# An antibody Fv against a bacterial CHC2-type zinc finger protein

A histidine marks the middle of this site, sitting on a strand between a tryptophan and a cysteine. It belongs to the target, a bacterial CHC2-type zinc finger domain-containing protein, and the binder is an antibody Fv.

Target sequence: MARIPDDELTRLKTDISLVRLVEGSGVVLNKHAKDYLGRCPFHDDRTPSLVISPESNLWHCLGACGTGGSVIDWVMKIQGG

Starting Fv: VH: QVQLVQSGAEVKKPGSSVKVSCKASGGSDSDNVISWVRQAPGQGLEWMGGIHIRYDITNYAQKFQGRVTITADESTSTAYMELSSLRSEDTAVYYCARLNWEHQAFAFWGQGTLVTVSS VL: DIQMTQSPSSLSASVGDRVTITCRASQSIIYGLNWYQQKPGKAPKLLIYAADSLQSGVPSRFSGSGSGTDFTLTISSLQPEDFATYYCQQHYDSPVTFGQGTKVEIK

Every structure and every verdict on binding here comes from computation, not measurement. Numbering runs sequentially along each chain rather than following an antibody scheme. Each candidate is compared with the parent sequence, the best design so far, and its edits are dropped unless it replaces that parent.

## The central strand and neighboring loops

What does VH Gln104→His do? The glutamine, in CDR-H3, hydrogen-bonds to target His60 and the Gly68 backbone, and lies against Thr67 and Gly68. Predicted binding is weaker. Histidine keeps the backbone bond and reaches target Asp73, but loses His60 and Thr67, perhaps because a rigid ring cannot span the same partners.

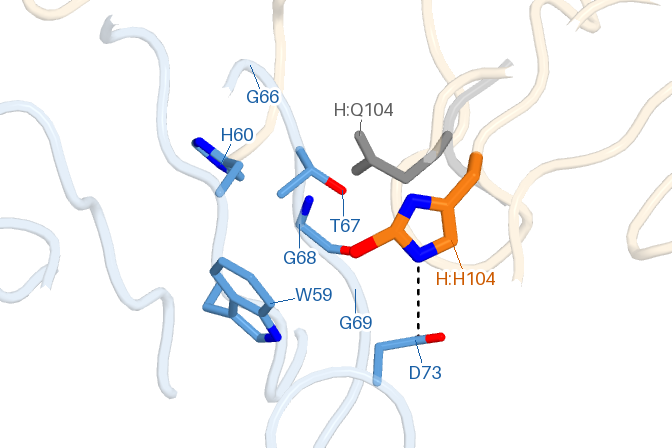
VH Gln104→His near target His60, Gly68 and Asp73, with the old side chain gray, the new one orange and target residues blue. In every panel, a dashed line is a polar contact in that particular model; the text follows the consensus of the predictions, so the two can differ.

How does VH Asp31→Asn fare? This CDR-H1 aspartate has no lasting contact with the target. The candidate is predicted to bind more tightly and becomes the parent sequence. Asparagine hydrogen-bonds to target Ser56, and a neutral amide may suit a loop that also carries the acidic Glu55.

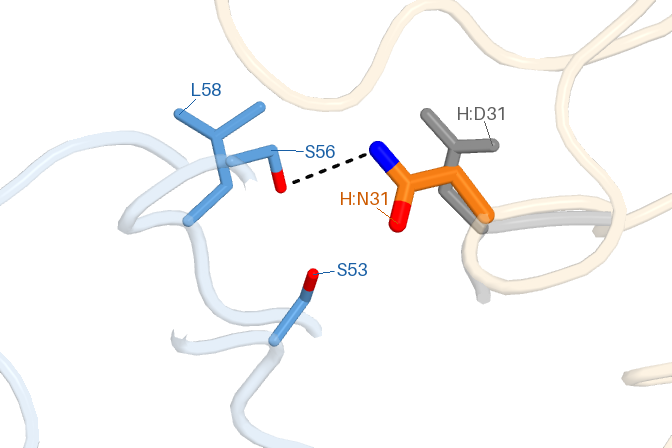
VH Asp31→Asn beside target Ser53, Ser56 and Leu58.

What about VL Val96→Tyr, in CDR-L3, where valine makes no regular contact? Predicted affinity is lower. Tyrosine rests on target Gly66 and bonds to its backbone, but VL His91 loses its own bond there, and VH Asn31 lets go of target Ser56. The ring seems to displace more than it adds.

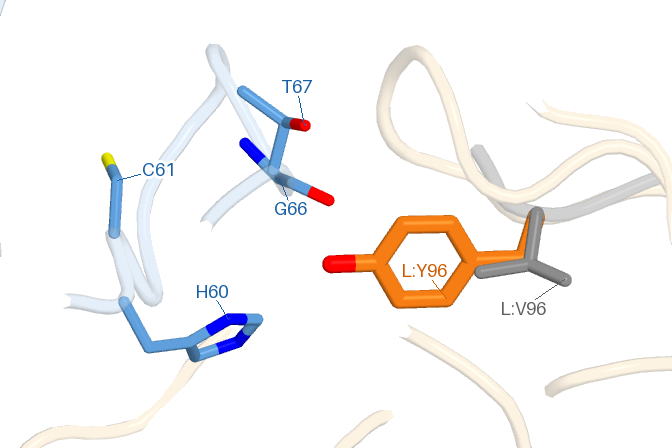
VL Val96→Tyr near target His60, Gly66 and Thr67.

## The hydrophobic patch and the helix

What follows from VH Tyr55→His + VL Gly32→Phe + VL Tyr92→Asp + VL Asp93→Gly? VH Tyr55 covers target His32, Asp35, Leu37 and Val51, bonding to Asp35 and the His32 backbone. In VL, Gly32 has no stable contact, Tyr92 leans on target Lys77 and bonds to it through the backbone, and Asp93 grazes Ala64 and Cys65.

Predicted binding is stronger, and all four edits enter the parent sequence. VH His55 keeps tyrosine's contacts except the backbone bond. VL Phe32 meets target Lys77, VL Asp92 adds a salt bridge to that lysine, and VL Gly93 bonds backbone to backbone with target Cys65. Charge pairing and a more pliable CDR-L3 could both help, but no edit can be credited alone.

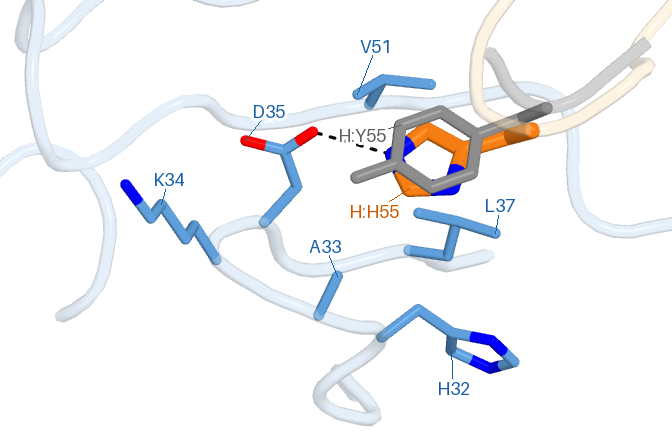
VH Tyr55→His among target His32, Asp35, Leu37 and Val51.

What is the effect of VH Trp101→Met? This CDR-H3 tryptophan spreads across target Val51, Leu58, Trp59 and His60. The candidate is predicted to bind worse. Methionine retains only His60, suggesting that the patch needs a broad ring as well as hydrophobicity.

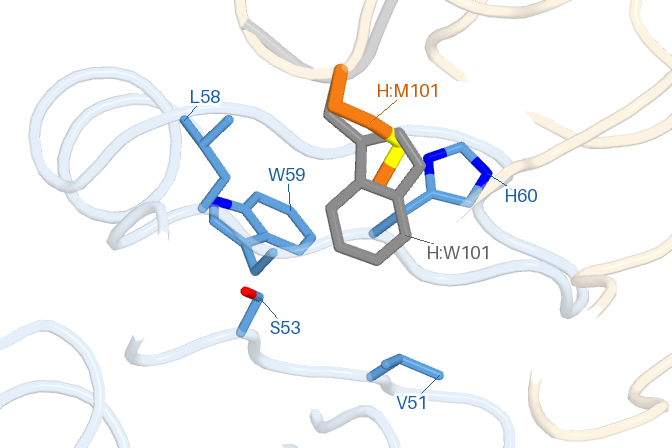
VH Trp101→Met over target Val51, Leu58, Trp59 and His60.

Where does VH Val33→Ala + VH Ile57→Leu + VH Leu99→Thr + VL Asp92→Gln lead? In that order, the old residues touch target Leu62, Leu37 and Leu62 together, His60, and Lys77. Predicted affinity is far lower. VH Leu57 and Thr99 keep their partners, but VH Ala33 loses Leu62, and VL Gln92 trades the salt bridge for a hydrogen bond. Either loss could contribute.

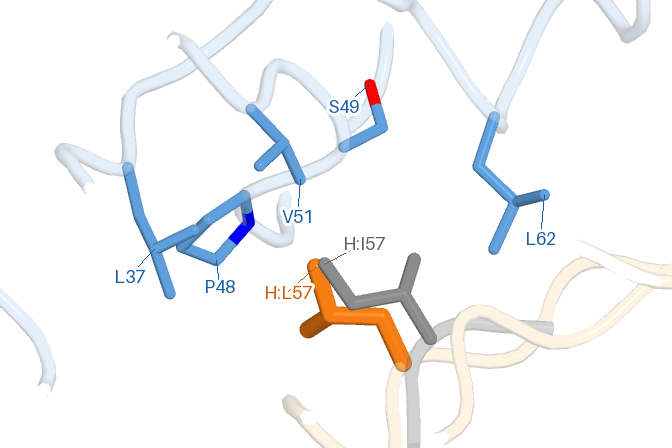
VH Ile57→Leu near target Leu37, Val51 and Leu62.

How does VH Asn31→Arg + VH Gly50→Met + VH Leu99→Pro + VH Trp101→Ile compare? Asn31 now bonds to target Ser53 and Ser56, Gly50 has no lasting partner, Leu99 touches His60, and Trp101 covers the hydrophobic patch. This candidate is predicted to bind much more weakly. VH Arg31 and Pro99 lose contact, and Ile101 holds only target Leu58. VH Met50 reaches target Leu62, which apparently cannot compensate.

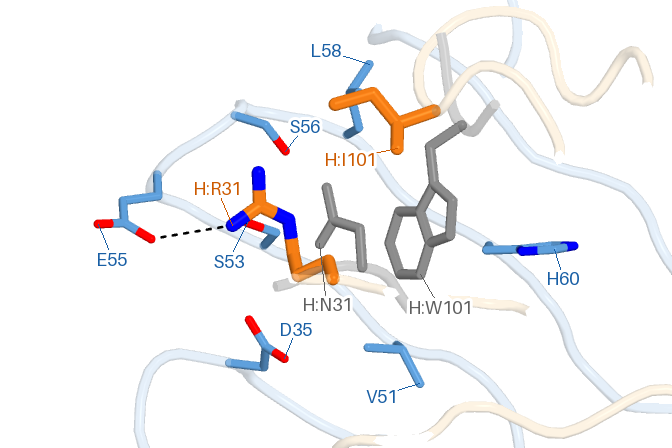
VH Trp101→Ile and VH Asn31→Arg near target Val51, Ser53, Ser56, Leu58 and His60.

## The charged flanks

What happens with VH Gly50→Tyr + VH Arg54→His + VL Phe32→Ile + VL His91→Met? VH Gly50 sits clear of the target, while VH Arg54 forms a salt bridge with Asp35. VL Phe32 lies against target Lys77, and VL His91 bonds to Thr67 through both backbone and side chain.

Predicted binding is much weaker. VH Tyr50 engages target Leu62, VL Ile32 shifts to Thr67 and Gly68, and VL Met91 touches His60. However, the Asp35 bridge and the side-chain bond to Thr67 disappear, so the new packing may be a poor exchange for polar pairing.

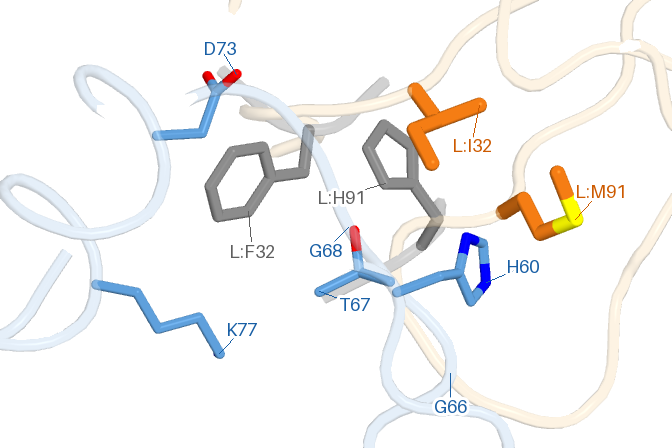
VL His91→Met and VL Phe32→Ile around target His60, Thr67, Gly68 and Lys77.

What comes of VH Arg54→Leu + VH Trp101→Asp + VL Ile30→Lys + VL Asp92→Phe? The old residues respectively pair with target Asp35, cover the patch, touch Gly81 and pair with Lys77. The candidate is predicted to bind far worse. VL Lys30 gains bonds to the backbone of target Met76 and Gln79, but both salt bridges go, and VH Asp101 touches only Leu58. Placing a charge on a hydrophobic surface is probably costly too.

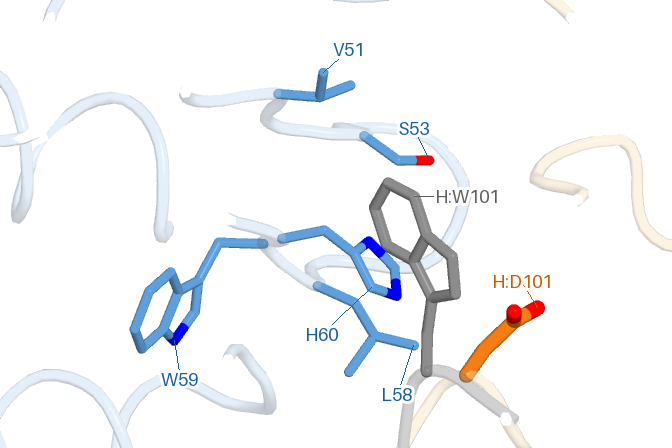
VH Trp101→Asp facing target Val51, Leu58, Trp59 and His60.

How about VH Arg54→Ser + VH Leu99→Val + VL Ile30→Arg + VL Tyr31→Phe? The first three residues meet target Asp35, His60 and Gly81, while VL Tyr31 bonds to Asp73 and rests on Met76. Predicted affinity is lower. VH Ser54 loses contact, VH Val99 only brushes His60, and VL Phe31 lacks the hydroxyl for Asp73. VL Arg30 also brings positive charge near target Lys77. Any of these may share the blame.

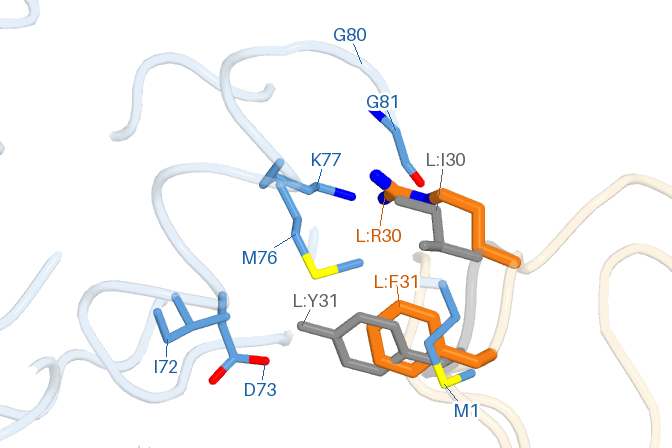
VL Ile30→Arg and VL Tyr31→Phe near target Asp73, Met76, Lys77 and Gly81.

What does VH Ser30→Asp change? This CDR-H1 serine only skims target Glu55. The candidate is predicted to bind better and becomes the parent sequence. Aspartate lies against target Lys34 and forms a salt bridge with it. That gain seems to outweigh both the nearby negative charge of Glu55 and the loss of the bridge from VH Arg54 to target Asp35.

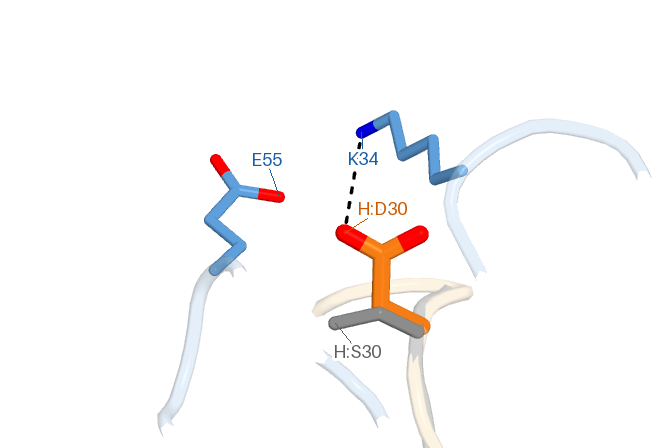
VH Ser30→Asp with target Lys34 and Glu55.

## The rim

Does VL Phe32→Met make a difference? In this parent, the CDR-L1 ring only brushes target Thr67, Asp73 and Lys77. Predicted binding is essentially unchanged. Methionine settles against Lys77 while VL Gly93 loses its bond to target Cys65, so small effects may cancel. Phenylalanine stays.

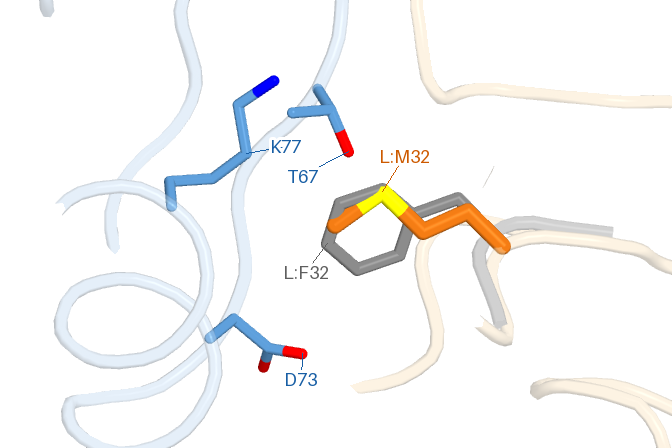
VL Phe32→Met beside target Thr67, Asp73 and Lys77.

What results from VH Arg54→Pro + VH Ile57→Lys + VL Tyr31→Phe + VL His91→Phe? VH Arg54 now just grazes target Ala33, Lys34 and Asp35, and VH Ile57 touches Leu37 and Leu62. VL Tyr31 and His91 bond to target Asp73 and Thr67. Predicted binding is far weaker, and no reliable arrangement of the complex emerges. Contacts therefore cannot explain the result, though a charge facing leucines, a constrained CDR-H2 and lost polar groups are plausible causes.

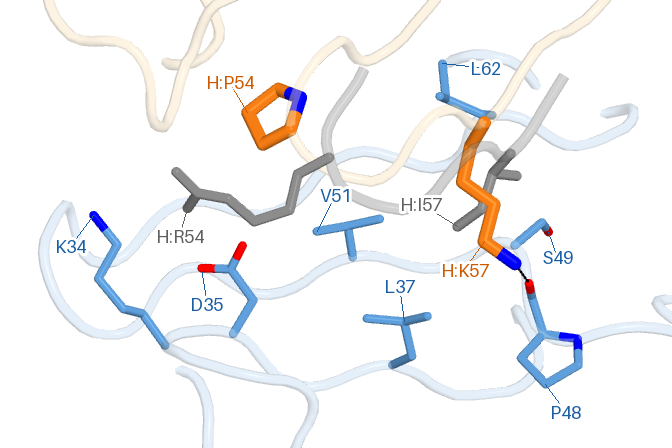
VH Ile57→Lys and VH Arg54→Pro with target Lys34, Asp35, Leu37 and Leu62.

What about VL Asp52→Glu, at a CDR-L2 position that currently has no stable contact? Predicted affinity is about the same. Glutamate finds no lasting partner either, which probably explains the tie, and aspartate stays.

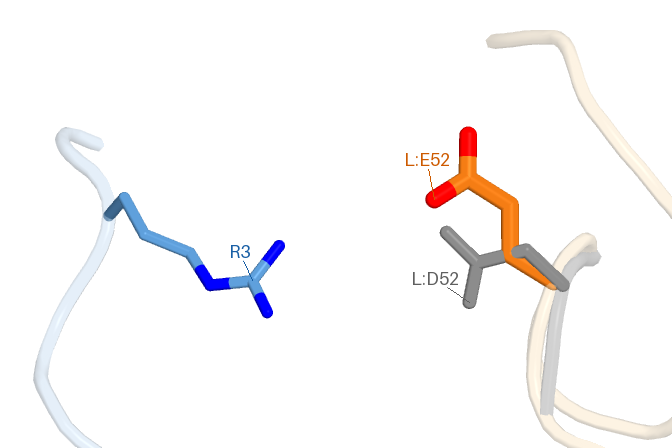
VL Asp52→Glu with target Arg3.

How does VH Ile51→Trp fare, where the CDR-H2 isoleucine scarcely reaches target Leu62? The candidate is predicted to bind more weakly. Tryptophan gains no better contact, and VH Ile57 loses target Leu37, although the VH Arg54 salt bridge returns. The bulk may distort the loop.

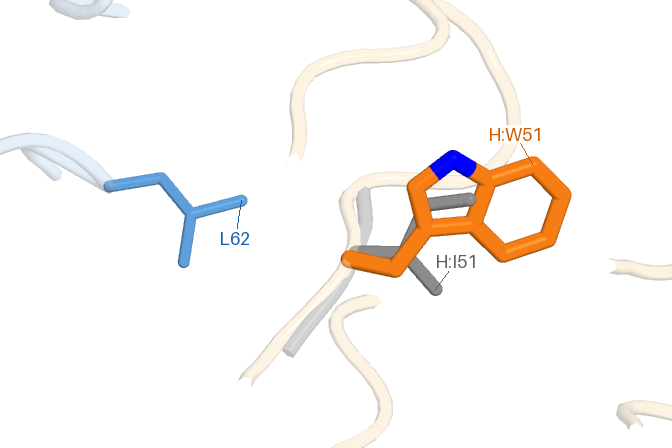
VH Ile51→Trp near target Leu62.

## The whole interface

The best design carries VH Ser30→Asp + VH Asp31→Asn + VH Tyr55→His + VL Gly32→Phe + VL Tyr92→Asp + VL Asp93→Gly. It is predicted to bind far more tightly than the start, with a confidently modelled interface.

Final Fv: VH: QVQLVQSGAEVKKPGSSVKVSCKASGGSDDNNVISWVRQAPGQGLEWMGGIHIRHDITNYAQKFQGRVTITADESTSTAYMELSSLRSEDTAVYYCARLNWEHQAFAFWGQGTLVTVSS VL: DIQMTQSPSSLSASVGDRVTITCRASQSIIYFLNWYQQKPGKAPKLLIYAADSLQSGVPSRFSGSGSGTDFTLTISSLQPEDFATYYCQQHDGSPVTFGQGTKVEIK

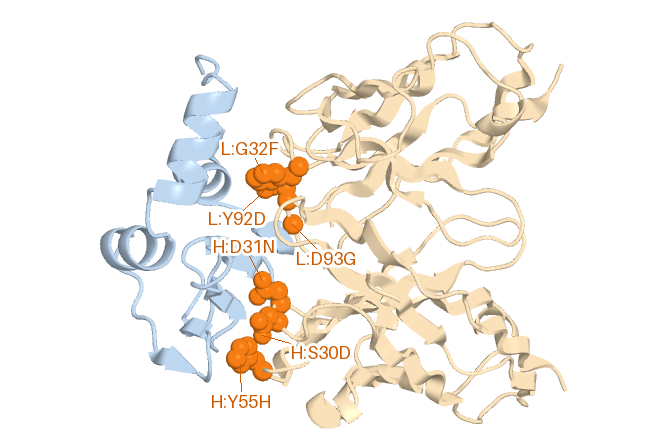
The final complex, with the target pale blue, the Fv pale orange and side chains that differ from the start as orange spheres.

The predictions favor a hydrophobic center bordered by well-matched polar groups. Single edits support a broad aromatic at VH 101 over target Val51, Leu58, Trp59 and His60, and glutamine at VH 104 for His60 and Gly68. They also support a small neutral amide at VH 31 for target Ser53 and Ser56, and an acid at VH 30 for Lys34.

Combined edits suggest, less firmly, keeping aliphatic side chains at VH 33, 57 and 99 against target Leu62, Leu37 and His60, and a polar ring at VH 55 for Asp35. In VL, they point to an acid at 92 for target Lys77, glycine at 93 beside Cys65, and hydrogen-bonding rings at 31 and 91 for Asp73 and Thr67.

The predictions argue against shrinking VH Trp101 and against bulky rings at VH 51 or VL 96. More tentatively, they discourage charges on the hydrophobic surfaces and positive charge near target Lys77.